# Tuning a nanobody against a bacterial monooxygenase

The nanobody covers a largely helical surface of an antibiotic biosynthesis monooxygenase from a Clostridiales bacterium. Glutamates and glutamines mix there with small residues, a proline and a histidine.

Target sequence: MLVLNVYYKVKPGKREEFYEAVAQSGVAEASRQEAGNIKYDYFRATDDPDLLLLIEHWKDQEAFDFHIQQPHFKELGSIKEEYVTDTNIMKLEG

Starting nanobody: QVQLQESGGGLVQAGGSLRLSCAASGSSIADLNVGWYRQAPGKQREFVAISNKGYDVAAGSVKGRFTISRDNAKNTVYLQMNSLEPEDTAVYYCNVYEKSKIYWGQGTQVTVSA

A model of the two together, with the target as the first chain:
């Protein structure tokens, strides 16, 4: 199982706007419906108003390689360009 | 400012079909995320389907039964609902997301009898 903890640092004051853009795009639902997806959920940091965490669980590396080719992955990339100033990915295997 | 008007709701027996329409005016929806949501009495509004420029997705509970589509020339979004069940009874709303704002229609009632 591949686990990614993706930390998005969002432009000051824009975290909720970023999340709303993501929610209205359908990216999360489309990602959860991929055969290799086990988990795809967003979380707000309580002590940092500009930090949004995405937790992804994928069956294996092949499942994730398929995910990054999908239109909804590319759409998230476009949304991130407008809102996200830094992305830090913690990759874990479990 | 975009305005939305839903239509096509009504009473239908279980197993039946309905097609909902959402006519947009004031702005083109061609490059916008558009969606269908529903709210049953005493419940929170829930996601039904979203059409993005590059893909469409429906909620898992209606996947295979409901299909979102759009006709950009008519500036209209559709929800084709097949194999309707009593639990699909709700007010159905369309929305569009434009420049960080969500615009909602007034809703159309769908009632599915056993």
């Amino acid at each position: 199982m591949l686990v990614l903890n993706v930390y998005y640092k969002v432009k000051p004051g824009k975290r909720e706007e970023f999340y709303e853009a993501v929610a209205q795009s359908g990216v999360a639902e489309a990602s959860r419906q991929e055969a290799g997806n086990i988990k795809y959920d967003y979380f707000r940091a309580t002590d940092d108003p500009d930090l949004l965490l995405l937790i992804e669980h994928w069956k294996d590396q092949e499942a994730f390689d398929f995910h990054i080719q999908q239109p909804h992955f590319k759409e998230l990339g476009s949304i991130k360009e407008e809102y996200v100033t830094d992305t830090n990915i913690m990759k874990l295997e479990g | 400012q975009v305005q939305l008007q839903e239509s096509g709701g009504g009473l239908v027996q279980a197993g039946g079909s309905l097609r909902l329409s959402c006519a947009a005016s004031g702005s083109s929806i061609a490059d916008l995320n558009v969606g269908w949501y529903r709210q049953a009495p005493g419940k929170q509004r829930e996601f039904v389907a979203i059409s993005n420029k590059g893909y469409d997705v429906a909620a898992g509970s209606v996947k295979g039964r409901f299909t979102i589509s759009r006709d950009n020339a008519k500036n209209t979004v559709y929800l084709q609902m097949n194999s309707l069940e009593p639990e699909d009874t709700a007010v159905y709303y369309c929305n569009v997301y434009e420049k960080s704002k969500i615009y909602w229609g007034q809703g159309t009632q769908v009632t599915v009898s056993a």

Numbering runs sequentially along each chain, not by an antibody scheme. All structures and outcomes here are computed predictions, plausible but untested by experiment.

At the start, the binder's CDR3 lies along target residues E17 to Q24, and its CDR1 touches Q24. CDR2 and nearby framework residues cover the target from Q24 to Q33, with CDR2 also reaching P71, H72 and E75. Each trial modifies the current lead, the best design so far, and is compared with it.

## Trial 1: Positions 54 and 97

Our model suggests that G to E at position 54, with Y to F at position 97, hinders recognition of the target. Binder E54 only grazes target P71 and E75, while F97 adds target E20 to the tyrosine's contacts with A21 and Q24. Elsewhere, binder Y55 leaves target A30, and binder K63 stops packing against Q33. Either mutation could be responsible, and neither is kept.

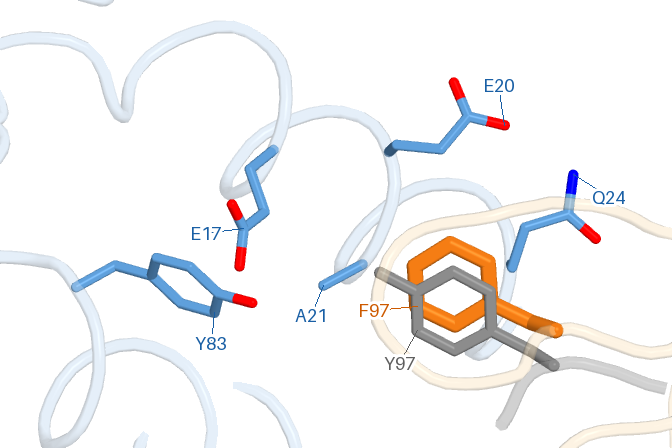
Y to F at position 97 near target E20, A21 and Q24, with the old side chain gray, the new one orange and target residues blue. Each close-up shows one of several predicted models, with close polar atoms joined by dashes; the text goes by what most predictions agree on, which may be fewer bonds.

## Trial 2: Positions 59 and 95

All told, the variant with A to Y at position 59 and N to Y at position 95 is predicted to bind far more weakly, with no reliable placement. Binder A59 only skims target E29 and Q33, whereas N95 hydrogen bonds to Q24. Either bulky ring might crowd the interface.

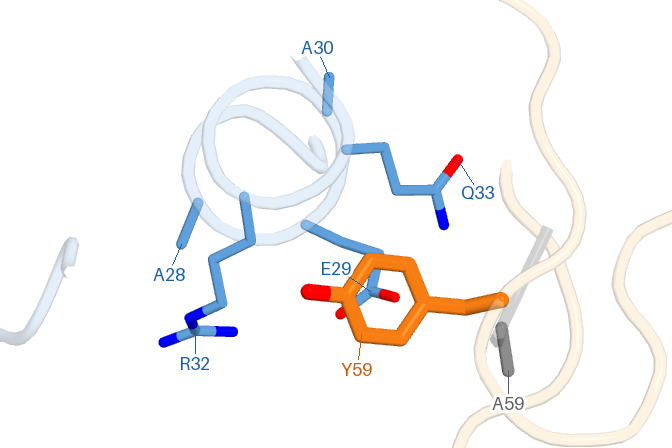
A to Y at position 59, overlaid on the earlier pose near target E29 and Q33.

## Trial 3: Position 52

With N to E at position 52, predicted association deteriorates sharply, and no convincing complex emerges. Binder N52 hydrogen bonds to target E75 and the S25 backbone. Glutamate cannot donate such bonds and probably repels E75.

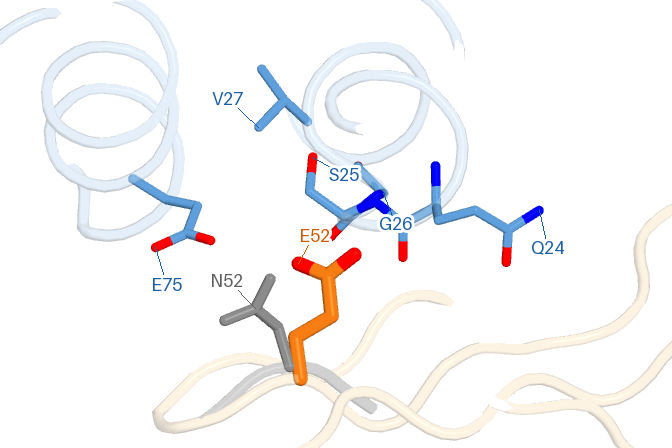
N to E at position 52, overlaid on the earlier pose near target S25 and E75.

## Trial 4: Positions 50 and 97

Next come I to V at position 50 and Y to F at position 97, predicted to enhance binding. Valine retreats from the isoleucine's packing against target Q24 and G26, and F97 again adds E20. Binder N33 rearranges its contact with Q24 and gains a hydrogen bond to target E75. A smaller residue 50 may let its neighbors settle, though neither mutation is isolated. Both enter the current lead.

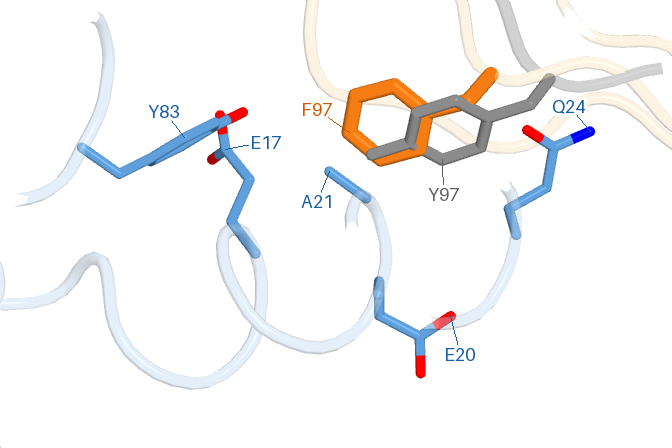
Y to F at position 97 near target E20, A21 and Q24.

## Trial 5: Position 55

The variant with Y to A at position 55 looks, in the model, like a much worse binder than the current lead. The tyrosine hydrogen bonds to the target's S25 backbone and packs against A30, P71, H72 and E75. Alanine retains only P71, apparently too short to bridge these two stretches of the target.

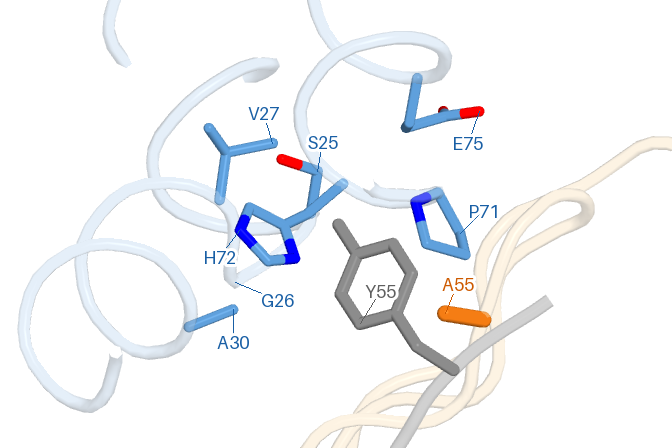
Y to A at position 55 near target S25, P71, H72 and E75.

## Trial 6: Position 97

Changing F to H at position 97 likely loosens binding. Histidine keeps target A21 but loses E20 and Q24, and binder S100 switches its hydrogen bond from target E17 to E82. The smaller, more polar ring seems to cover this helix less well, so phenylalanine stays.

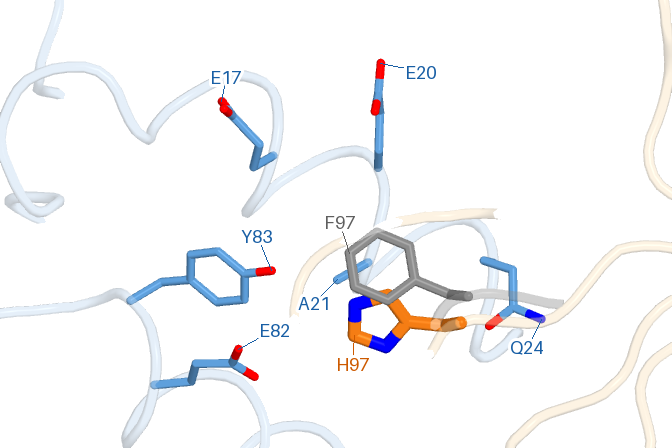
F to H at position 97 near target E20, A21 and Q24.

## Trial 7: Position 33

Our model suggests that N to H at position 33 strongly hinders recognition. Histidine preserves the asparagine's hydrogen bonds to target Q24 and E75, bonds further to Q24, and packs against both residues and S25. The contacts do not explain the decline, a reminder that a busier interface need not be a better one.

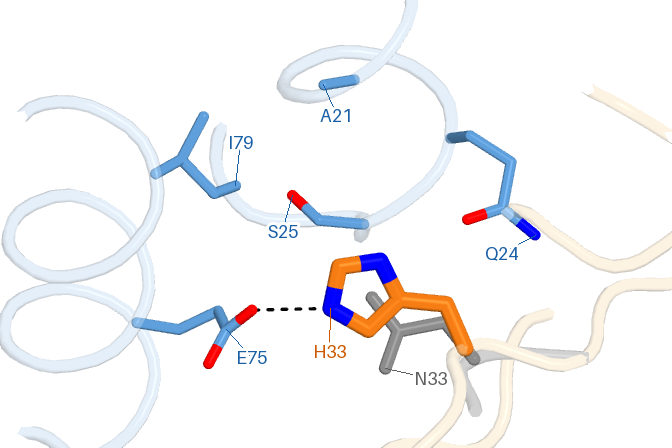
N to H at position 33 near target Q24, S25 and E75.

## Trial 8: Positions 55 and 96

Overall, Y to W at position 55 with V to L at position 96 gives weaker predicted binding. Tryptophan still lies against target P71, H72 and E75, but trades A30 for G26 and loses the S25 hydrogen bond. Binder residue 96 hardly reaches target Q24 in either form. The missing hydroxyl may matter, although CDR3 also loses contacts with target E17 and E20.

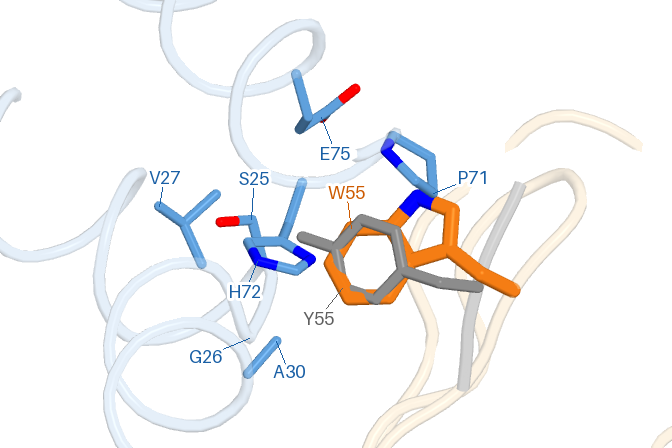
Y to W at position 55 near target S25, G26, P71 and H72.

## Trial 9: Positions 57 and 97

With V to N at position 57 and F to Q at position 97, modelled association deteriorates severely, leaving no dependable pose. Binder V57 rests on target G26, E29 and A30, and F97 on E20, A21 and Q24. Polar amides probably suit these patches poorly, but their separate effects are unknown.

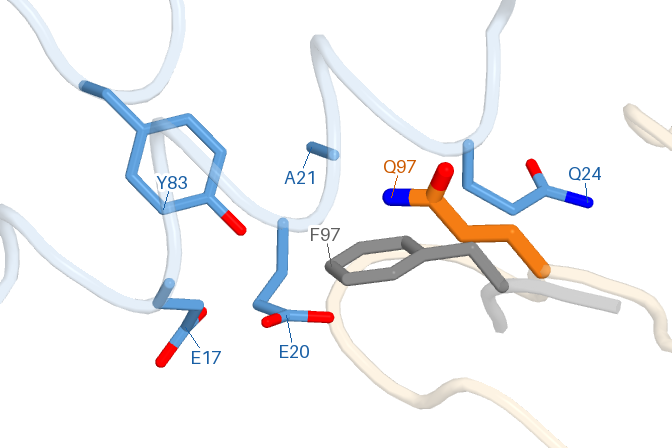
F to Q at position 97, overlaid on the earlier pose near target E20, A21 and Q24.

## Trial 10: Positions 55 and 102

For Y to D at position 55 with I to M at position 102, the prediction is greatly reduced binding, without a trustworthy pose. Aspartate would replace the bridging ring with a negative charge near target E75, a plausible cause. The effect of replacing binder I102, which packs against target E20, cannot be separated out.

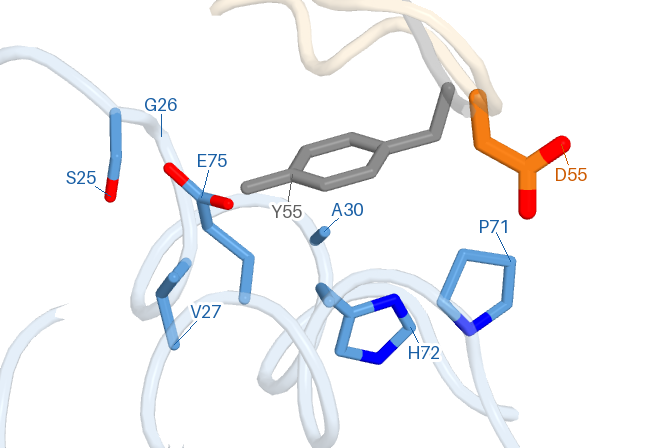
Y to D at position 55, overlaid on the earlier pose near target S25, H72 and E75.

## Trial 11: Positions 100 and 102

The variant with S to G at position 100 and I to L at position 102 looks like a better binder in the model. Glycine gives up the serine's hydrogen bond and packing with target E17, which binder F97 now touches. Leucine keeps target E20 and adds Q24. Improved packing or a more pliable loop may outweigh the lost bond. Both mutations are carried forward.

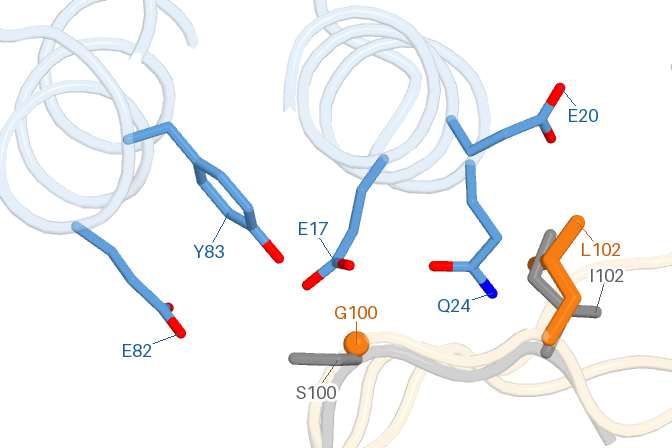
S to G at position 100 and I to L at position 102 near target E17, E20 and Q24.

## Trial 12: Positions 50 and 97

Reverting V to I at position 50 and F to Y at position 97 likely makes binding much looser. Isoleucine packs against target Q24, S25 and G26, and tyrosine hydrogen bonds to Y83 and the E17 backbone. However, hydrogen bonds from binder N33, G60 and N95 to target E75, E29 and Q24, respectively, disappear. The extra bulk may shift the binder, so that local gains cost contacts elsewhere.

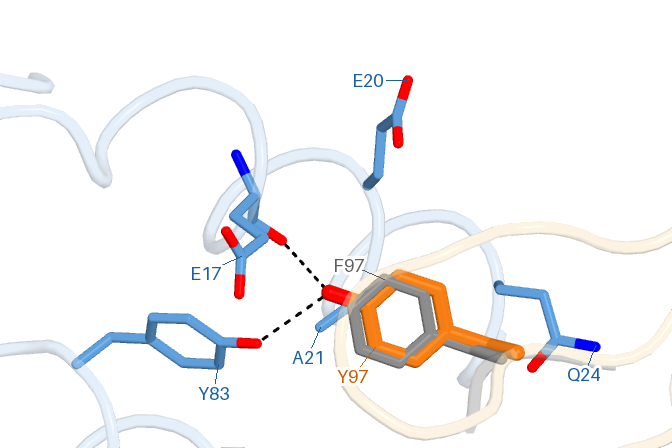
F to Y at position 97 near target E17, A21 and Y83.

## Trial 13: Positions 55 and 97

Our model suggests that Y to E at position 55, with F to L at position 97, greatly hinders recognition. Glutamate hydrogen bonds to target H72 but loses the S25 bond and E75 packing. Leucine reaches only target A21, abandoning E17, E20 and Q24. The new bonding apparently cannot offset the loss of both aromatic rings.

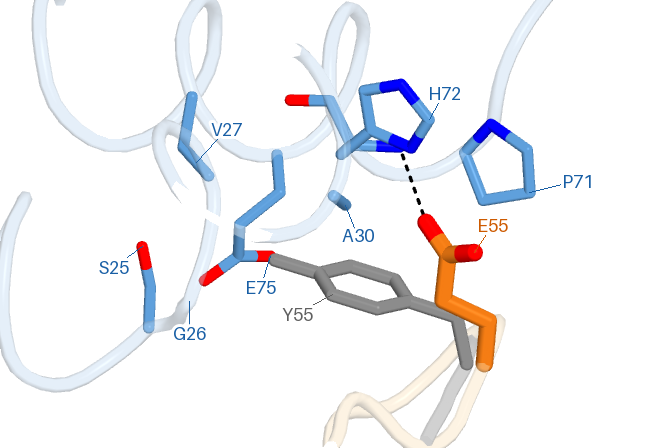
Y to E at position 55 near target S25, H72 and E75.

## Trial 14: Position 54

On balance, the variant with G to D at position 54 is predicted to bind more strongly. Like glycine, aspartate merely brushes target P71. Binder N33 and V50 gain packing against target S25, and F47 against G26, while binder N52 loses its S25 bond, N95 its backbone bond to Q24, and F97 its E17 contact. The benefit may be indirect, through the shape of CDR2. D54 joins the current lead.

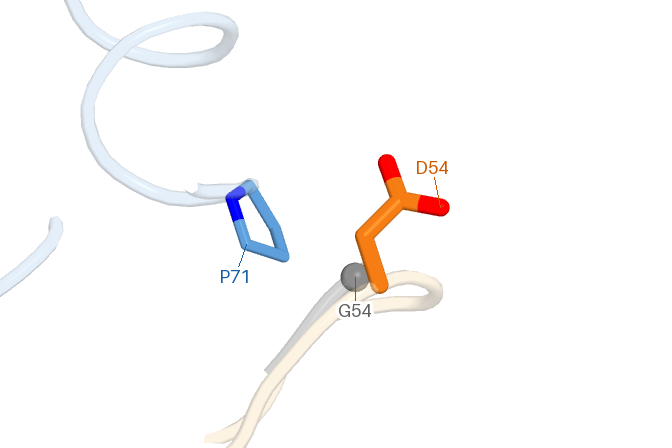
G to D at position 54 near target P71.

## Trial 15: Positions 59 and 95

With A to L at position 59 and N to Q at position 95, predicted association deteriorates greatly. Leucine, like alanine, scarcely meets target E29 and Q33. Glutamine loses the asparagine's hydrogen bond to target Q24, suggesting that amide length matters, though leucine may share responsibility.

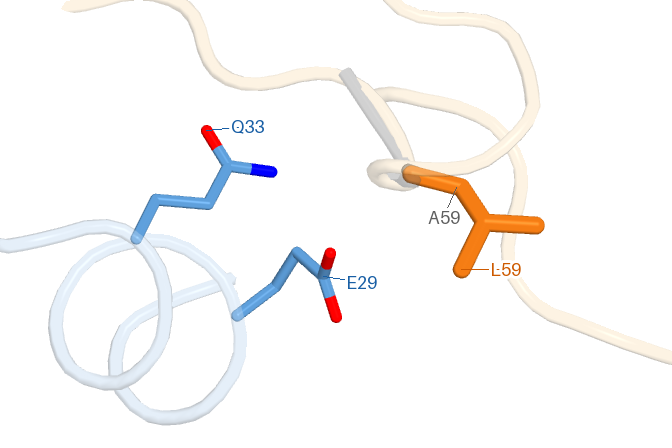
A to L at position 59 near target E29 and Q33.

## Trial 16: Position 33

Tried on the updated lead, N to H at position 33 is predicted to reduce binding. Histidine keeps the asparagine's contacts with target Q24, S25 and E75 and adds packing against E75. Again the contacts offer no explanation; the ring may simply fit less comfortably.

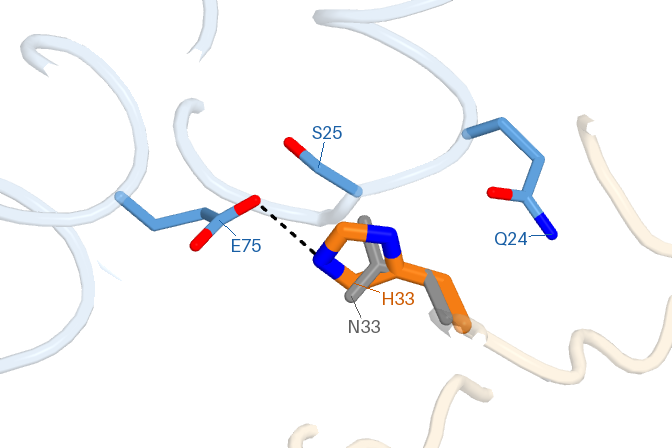
N to H at position 33 near target Q24, S25 and E75.

## Trial 17: Position 95

The variant with N to W at position 95 is modelled as a far worse binder, with no credible placement. A large ring replaces the small amide bonded to target Q24. Together with the tyrosine and glutamine variants, this suggests little tolerance for anything bigger than asparagine.

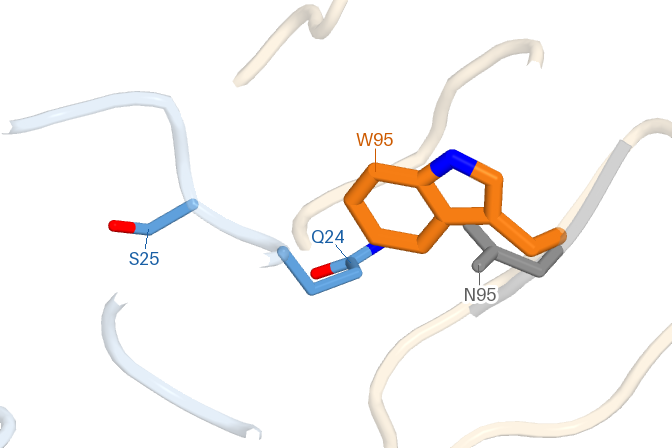
N to W at position 95, overlaid on the earlier pose near target Q24 and S25.

## Trial 18: Position 55

Changing Y to G at position 55 likely loosens binding drastically, and the model finds no firm pose. Glycine has no side chain to bond with target S25 or pack against P71, H72 and E75. As with alanine, the result points to tyrosine as an anchor.

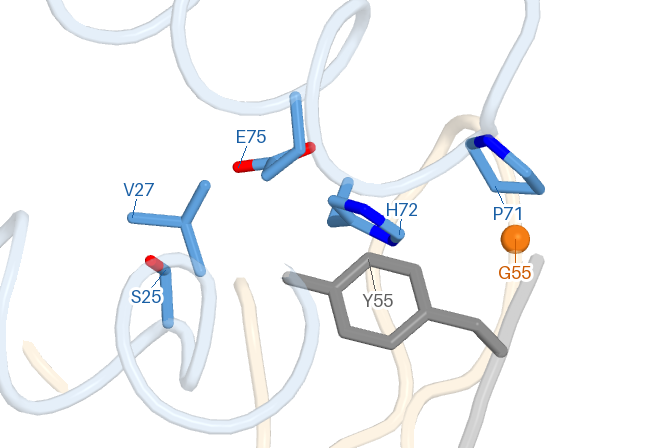
Y to G at position 55, overlaid on the earlier pose near target S25, P71, H72 and E75.

## The resulting design

The best design comes from trial 14. It carries I to V at position 50, G to D at position 54, Y to F at position 97, S to G at position 100 and I to L at position 102. It is predicted to bind far better than the starting nanobody, with a confidently modelled interface.

Final sequence: QVQLQESGGGLVQAGGSLRLSCAASGSSIADLNVGWYRQAPGKQREFVAVSNKDYDVAAGSVKGRFTISRDNAKNTVYLQMNSLEPEDTAVYYCNVFEKGKLYWGQGTQVTVSA

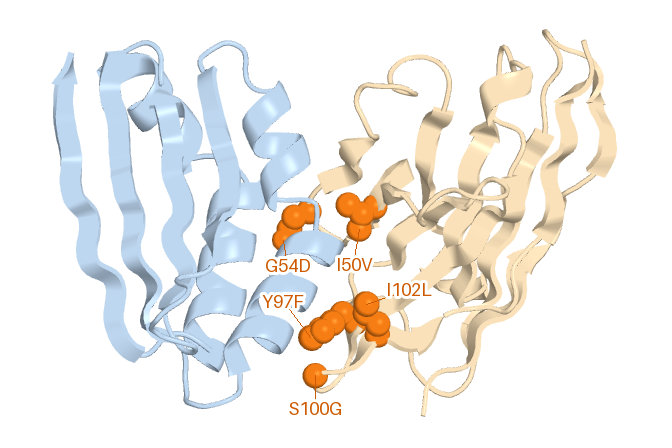
The whole final complex, with the target pale blue, the binder pale orange and side chains that differ from the start as orange spheres.

## What this target wants from a binder

The predictions favor an aromatic residue at each end of the site. Binder Y55 bonds to the target's S25 backbone while covering P71, H72 and E75, and binder F97, alongside L102, covers the helix around E20, A21 and Q24. Between them, compact amides suit binder positions 33, 52 and 95, near target Q24, S25 and E75.

Binder F47, V50 and V57 supply nonpolar packing across target S25 to A30, with the backbones of binder A58 and G60 bonding to Q33 and E29. At the edges, the predictions favor binder D54 and, in combination with L102, G100.

They argue against shrinking binder residue 55, putting an acid at 52 or 55, enlarging 33 or 95, and making 97 smaller or more polar, although some of this evidence comes from paired mutations. Added contacts are worth judging by their effect on the whole interface.